Substitutions in a minibinder against Gluconobacter Ivy

The target is the inhibitor of lysozyme (Ivy) from Gluconobacter.

Target sequence: MRITRALPVILALATLRTVSAATPPTTAELVGENGFRQAYQAMLTLPSWVTTAQATSVPVSTFSLGGKPYILGHMCRPHDCAAEQLEVVFAKDHSAAWGLLSLKDERSLRQNFLGAPDAAMQKVLLKAYQDNNPSD

Starting minibinder sequence: QLISYPEFLKLVEKMEPSLEGVDFNDPEAVANIRQFLAQQRPPSPDFERQFEEFLESLQDYLERRKEQQ

Backbone model:
């Protein structure tokens, strides 16, 4: 008796489900990752939520500048997000991070750059603040 | 006039003996901390906001340190 070999080749290949819409990490989650956590050390300051990244946080986005990839994030003080905000940029290769801390009260807006960004990066950070605060 | 985190740690180090057992609900303890901070930094119209942030950070720091013990 001869047994026929049926080879079920399936190709399920398409299984590669590329999930086309993966949600990016939040900014606070990214700060917790080893390489980015190290870069973030250049930005540690009071208020304490900036240093701990225990903050209200949104998913990051990516952009290119000068042919190099960067990651843009935003965090703010829990329960008082308009008053204290941080825009942060990471070099995707973990080499550096920069920030703009914006502290706002009824009469003034005070902004401080963190991590010593150059002029081009300062413009990126200021534009990110403006995009997040269009009535300012 | 941000207080960097390294500066914050240096200020805490200078206060260490007086921080043992400090009760942050005690107005006299809070007033002593306020006076210390005022002596360490130049006068500023934002001093009260800076002090509130300093106090919050100090409490968080001591609580985290206590949890490590």
């Amino acid at each position: 008796m001869r047994i026929t070999r049926a080879l079920p080749v399936i190709l399920a290949l398409a299984t590669l489900r590329t999930v086309s819409a993966a949600t990016p990490p939040t900014t606070a989650e990214l700060v917790g990752e080893n390489g980015f956590r190290q870069a973030y050390q250049a930005m540690l300051t009071l208020p304490s939520w900036v240093t701990t990244a225990q903050a209200t946080s949104v998913p990051v986005s990516t952009f290119s500048l000068g042919g190099k990839p960067y990651i843009l994030g935003h965090m703010c003080r829990p329960h008082d997000c308009a008053a204290e905000q941080l825009e942060v940029v990471f070099a995707k290769d973990h080499s550096a991070a920069w920030g703009l801390l914006s502290l706002k009260d009824e009469r003034s807006l005070r902004q401080n750059f963190l991590g010593a960004p150059d002029a081009a990066m300062q413009k990126v950070l200021l534009k990110a603040y403006q995009d997040n605060n269009p009535s300012d | 006039q941000l207080i960097s985190y390294p500066e914050f740690l240096k200020l805490v180090e200078k206060m260490e003996p007086s921080l043992e057992g400090v009760d942050f609900n005690d107005p006299e303890a809070v007033a002593n901390i306020r006076q210390f901070l005022a002596q360490q930094r130049p006068p500023s119209p934002d001093f009260e906001r800076q002090f509130e942030e300093f106090l919050e950070s100090l409490q968080d720091y001591l609580e985290r340190r206590k949890e490590q013990q």

All structures and binding effects described here are computational predictions, and none was measured experimentally.

(1) The substitution F8G removes an aromatic ring from the binder's first helix, where Phe8 rests against Leu46 in a target loop. It seems to hurt predicted binding severely. The mutant cannot be placed reliably on Ivy, probably because glycine leaves the leucine without its hydrophobic partner and may also loosen the helix. The starting design remains the current lead.

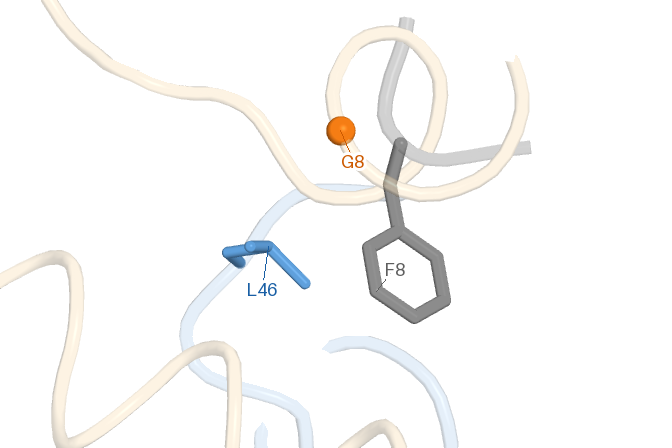
F8G beside target Leu46, with the old side chain in gray, the new residue in orange and the target in blue. Each close-up shows one of several predicted models, with close polar atoms joined by dashes; a bond that most other predictions lack is treated as absent in the text.

(2) Q1Y puts tyrosine at the binder's N-terminus, where Gln1 only grazes target Asn112. When it is introduced into the current lead, predicted binding is greatly weakened. No dependable bound arrangement emerges, and the marginal contact of Gln1 does not explain so large a loss.

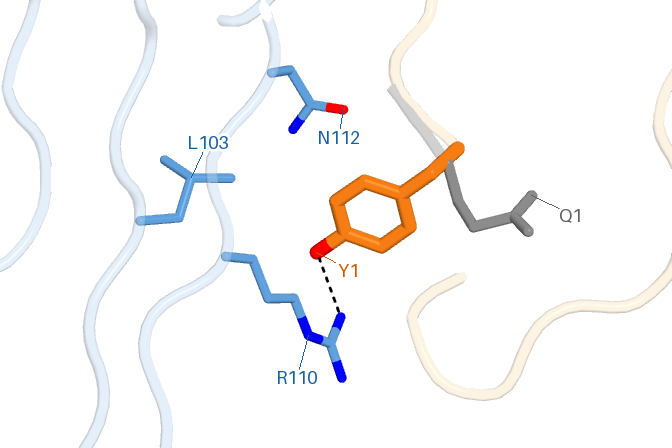
Q1Y with target Leu103, Arg110 and Asn112.

(3) In the binder's third helix, F54Q replaces a phenylalanine that lightly brushes target Leu46. This substitution strongly impairs modelled binding. The mutant's position on Ivy is uncertain. Since the direct contact was small, the ring may matter mainly for packing the binder's own helices, a role that polar glutamine would fill poorly.

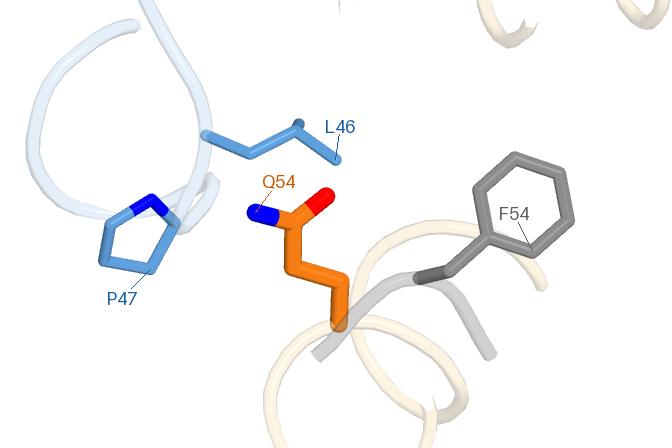
F54Q near target Leu46 and Pro47.

(4) R49Q neutralizes binder Arg49, a third-helix residue lying close to the likewise positive Arg110 of the target. For predicted binding, the change is very harmful. No convincing complex is obtained, which suggests that the arginine's length or charge contributes more than the apparent repulsion costs.

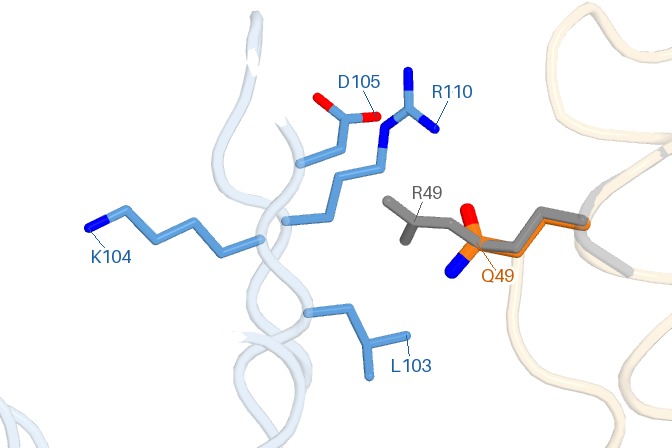
R49Q among target Leu103, Lys104, Asp105 and Arg110.

(5) S57E alters a serine in the binder's third helix that sits against target Leu46 and hydrogen-bonds to the backbone of target Ser48. The substitution appears to damage computed binding badly. The mutant has no well-defined placement, perhaps because a larger, charged side chain cannot fit so close to the target backbone or donate a hydrogen bond as the hydroxyl can.

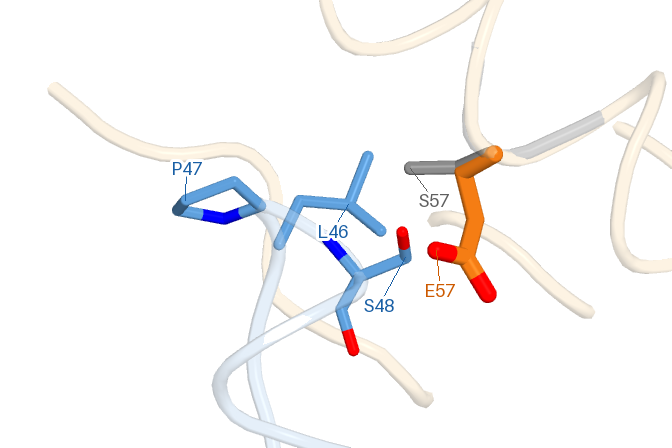
S57E beside target Leu46, Pro47 and Ser48.

(6) L2D places an acid in the binder's N-terminal loop, where Leu2 lies against Leu101 and Asn112 on the target's strands. With this change in the current lead, binding is predicted to be much weaker. New contacts cannot be assigned with confidence. Aspartate probably both forfeits the nonpolar packing and resists being shielded from water beside a leucine.

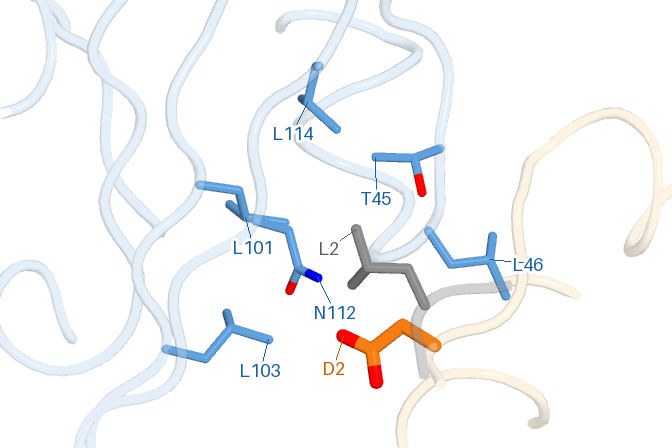
L2D and its target surroundings, including Leu101, Leu103, Asn112 and Leu114.

(7) In the same binder loop, S4L enlarges a serine that makes only glancing contact with target Leu44, Thr45 and Leu46. The substitution sharply impairs predicted binding. No trustworthy binding geometry results. The serine's faint contacts offer little explanation, although a bulky side chain might disturb the backbone hydrogen bonds that its neighbors Ile3 and Tyr5 make with Ivy.

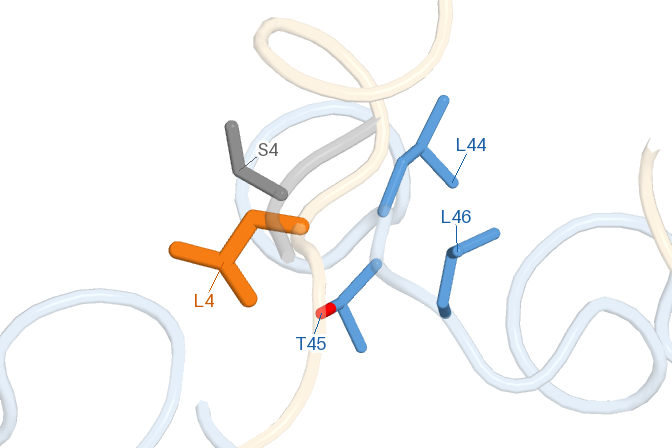
S4L alongside target Leu44, Thr45 and Leu46.

(8) E53D shortens binder Glu53, which sits in the third helix near the similarly negative Glu84 of the target. For predicted binding, this is highly beneficial, and the mutant becomes the current lead. Asp53 settles against target Leu46 and Pro47, while binder Arg49 gains a contact with target Leu103. Because the charge is unchanged, the gain plausibly comes from the shorter side chain fitting more closely against the target loop.

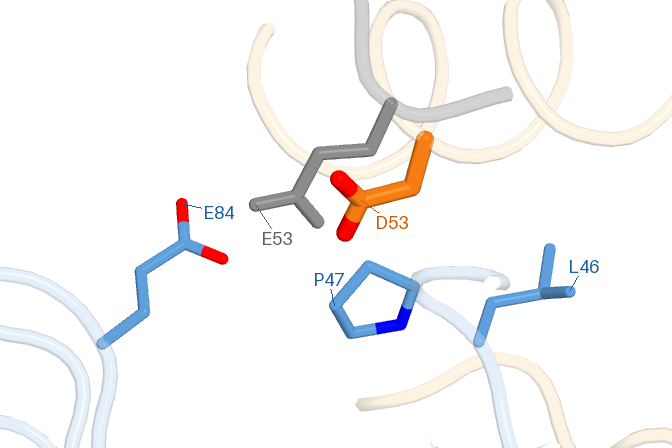
E53D with target Leu46, Pro47 and Glu84.

(9) F54M exchanges binder Phe54, at the fringe of target Leu46, for a flexible side chain that is still hydrophobic. It seems to hurt modelled binding greatly. The complex is no longer predicted with confidence. Taken with F54Q, this suggests that the position needs the bulk or rigid shape of the ring, and that hydrophobicity alone is insufficient.

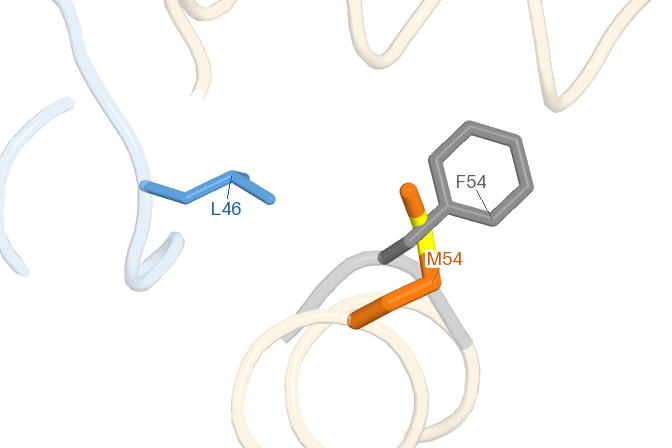
F54M near target Leu46.

(10) Y5D replaces a tyrosine in the binder's first helix that contacts target Leu44 and Thr51 and shares a main-chain hydrogen bond with Leu44. When it enters the current lead, predicted binding falls steeply. The mutant finds no reliable orientation on Ivy. Aspartate could in principle keep the main-chain bond, so lost aromatic packing and the added charge are the likelier causes.

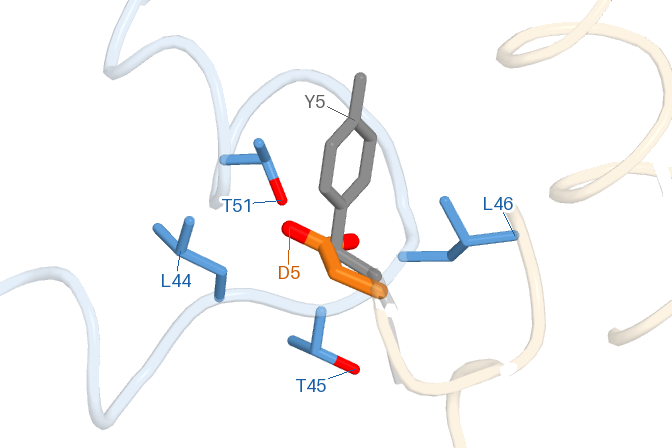
Y5D beside target Leu44, Thr45, Leu46 and Thr51.

(11) R49E reverses the charge of binder Arg49, which in the current lead forms a salt bridge with target Glu84, leans on Leu103 and lies near Arg77. The reversal severely impairs computed binding. No credible bound structure is found. Glutamate would be expected to repel Glu84, but neutral glutamine also fared poorly, so the loss of arginine itself may be the common cause.

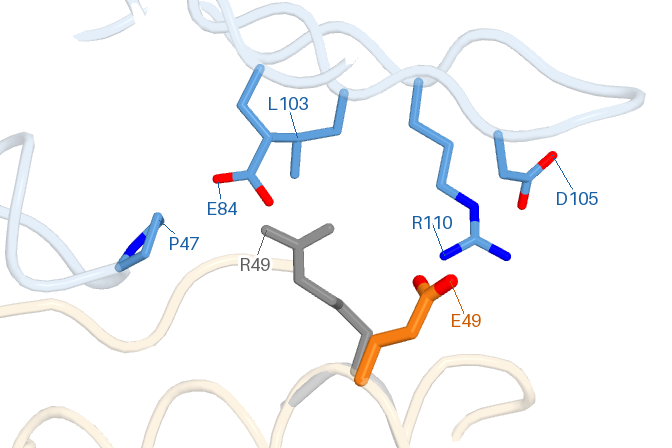
R49E among target Pro47, Glu84, Leu103, Asp105 and Arg110.

(12) E52R reverses the charge of binder Glu52, a third-helix residue with no consistent target contact. For predicted binding, the substitution is beneficial, and it joins E53D in the current lead. Arg52 forms a salt bridge with target Glu84 while also approaching the positive Arg77 of the target. The new attraction presumably outweighs that repulsion.

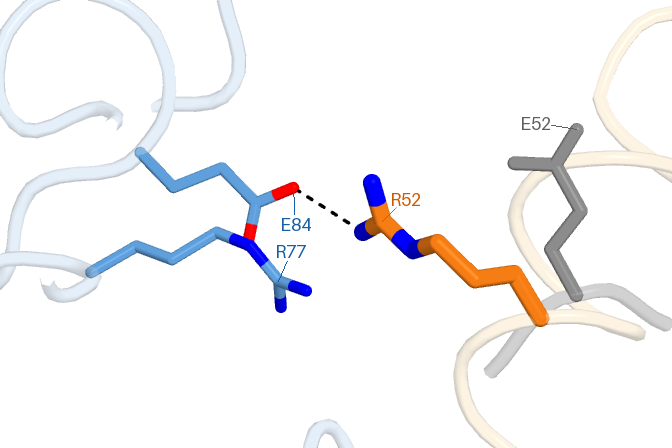
E52R with target Arg77 and Glu84.

(13) D53K puts a long, positive side chain in place of binder Asp53, which touches target Leu46 and Pro47 and now lies near the negative Glu84. It appears very damaging to predicted binding. The mutant's binding mode is unresolved, even though lysine might have been attracted to Glu84. As aspartate outperforms both glutamate and lysine, a compact fit probably matters more here than complementary charge.

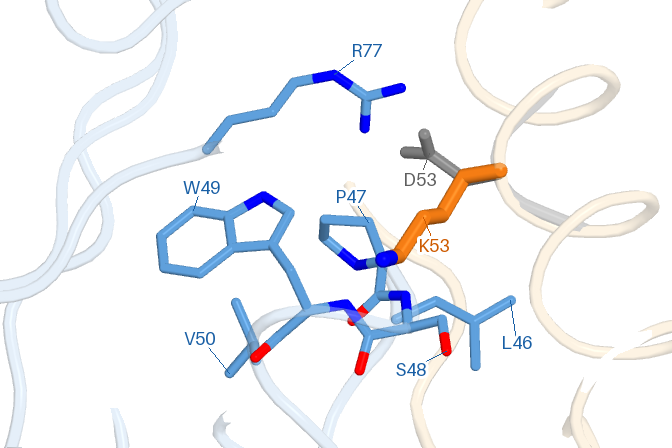
D53K beside target Leu46 through Val50 and Arg77.

(14) S57D introduces a short acid at binder Ser57, which still contacts target Leu46 and hydrogen-bonds to the Ser48 backbone. Once it is made in the current lead, modelled binding is far weaker. No clear interface can be identified. Both acids fare badly regardless of length, which points to a need for the small, neutral hydroxyl side chain.

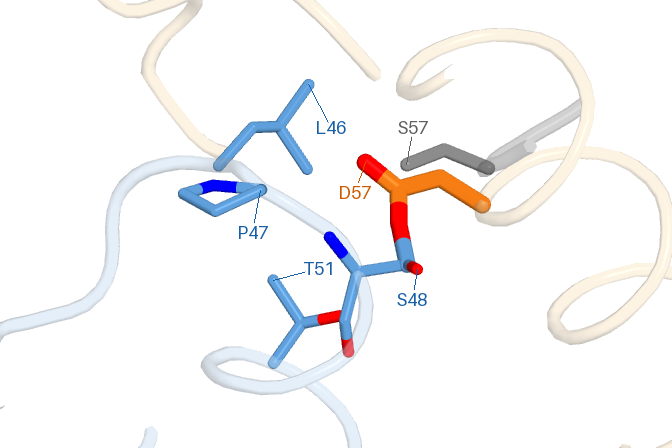
S57D near target Leu46, Pro47, Ser48 and Thr51.

(15) F8R swaps the ring of binder Phe8, which covers target Leu46, for a large, positive side chain. In this binder, it markedly impairs predicted binding. The calculation yields no dependable complex. Arginine suits helices well yet shares the heavy loss seen with glycine, so the missing hydrophobic packing is the simplest explanation for both.

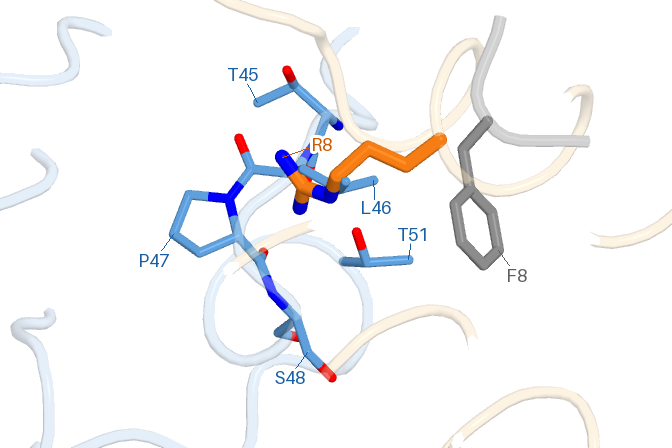
F8R with target Thr45 through Ser48 and Thr51.

(16) I3V trims one carbon from binder Ile3, a loop residue that nestles against target Leu46 and uses its backbone to hydrogen-bond with Thr45 and Leu46. For predicted binding, the change is harmful, though less so than the other losses, and it is not kept. Val3 retains all of these interactions, so the contacts alone do not explain the result. The smaller side chain may cover Leu46 less completely.

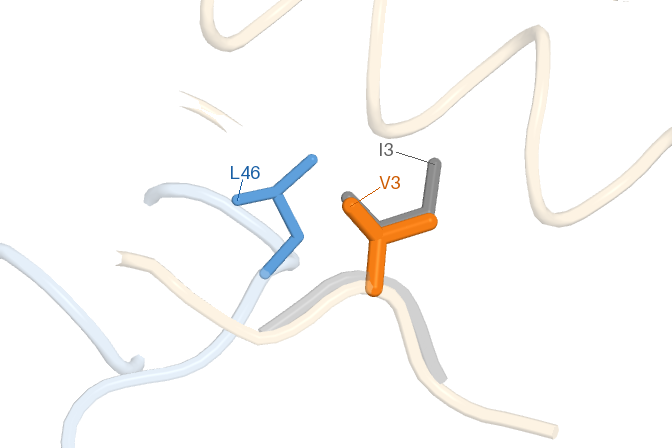
I3V beside target Leu46.

The best design overall is E52R/D53, that is, the double mutant E52R/E53D. It is predicted to bind far better than the starting design, and its interface is modelled with confidence.

Final sequence: QLISYPEFLKLVEKMEPSLEGVDFNDPEAVANIRQFLAQQRPPSPDFERQFRDFLESLQDYLERRKEQQ

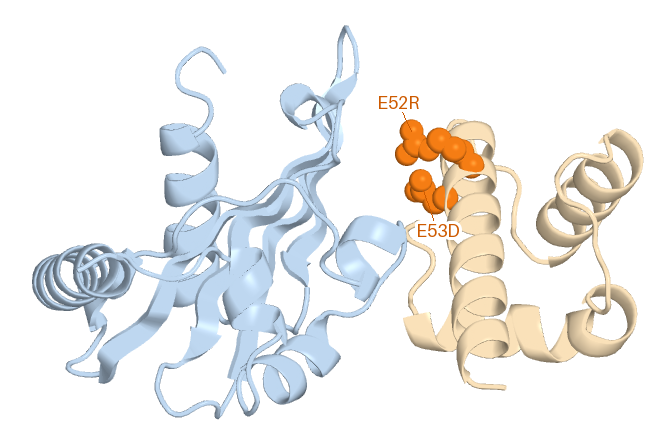
The final complex, with Ivy in pale blue, the binder in pale orange and the E52R/E53D side chains as orange spheres.

The predictions favor a binder that closely surrounds the Ivy loop from Leu44 to Pro47, and Leu46 above all. On one side, binder Ile3 and Tyr5 hold this loop through backbone hydrogen bonds and packing, with isoleucine preferred to valine at position 3. Aromatic rings are favored at binder positions 5, 8 and 54, and leucine at position 2 extends the contact to target Leu101 and Asn112. Where the third helix meets the loop, short side chains do best: aspartate at 53, and serine at 57 for its hydrogen bond to the target Ser48 backbone.

Around this center, the favored design pairs binder Asp46 with target Arg110, binder Arg52 with target Glu84, and binder Glu56 with target Arg77, although only position 52 among these was varied. It also keeps binder Arg49 against target Leu103. The predictions argue against shrinking or charging the binder's hydrophobic residues, placing an acid at 57 or a long side chain at 53, and introducing tyrosine at 1 or leucine at 4. They also caution against removing or reversing a charge merely because a like charge lies nearby, as binder positions 49 and 53 illustrate.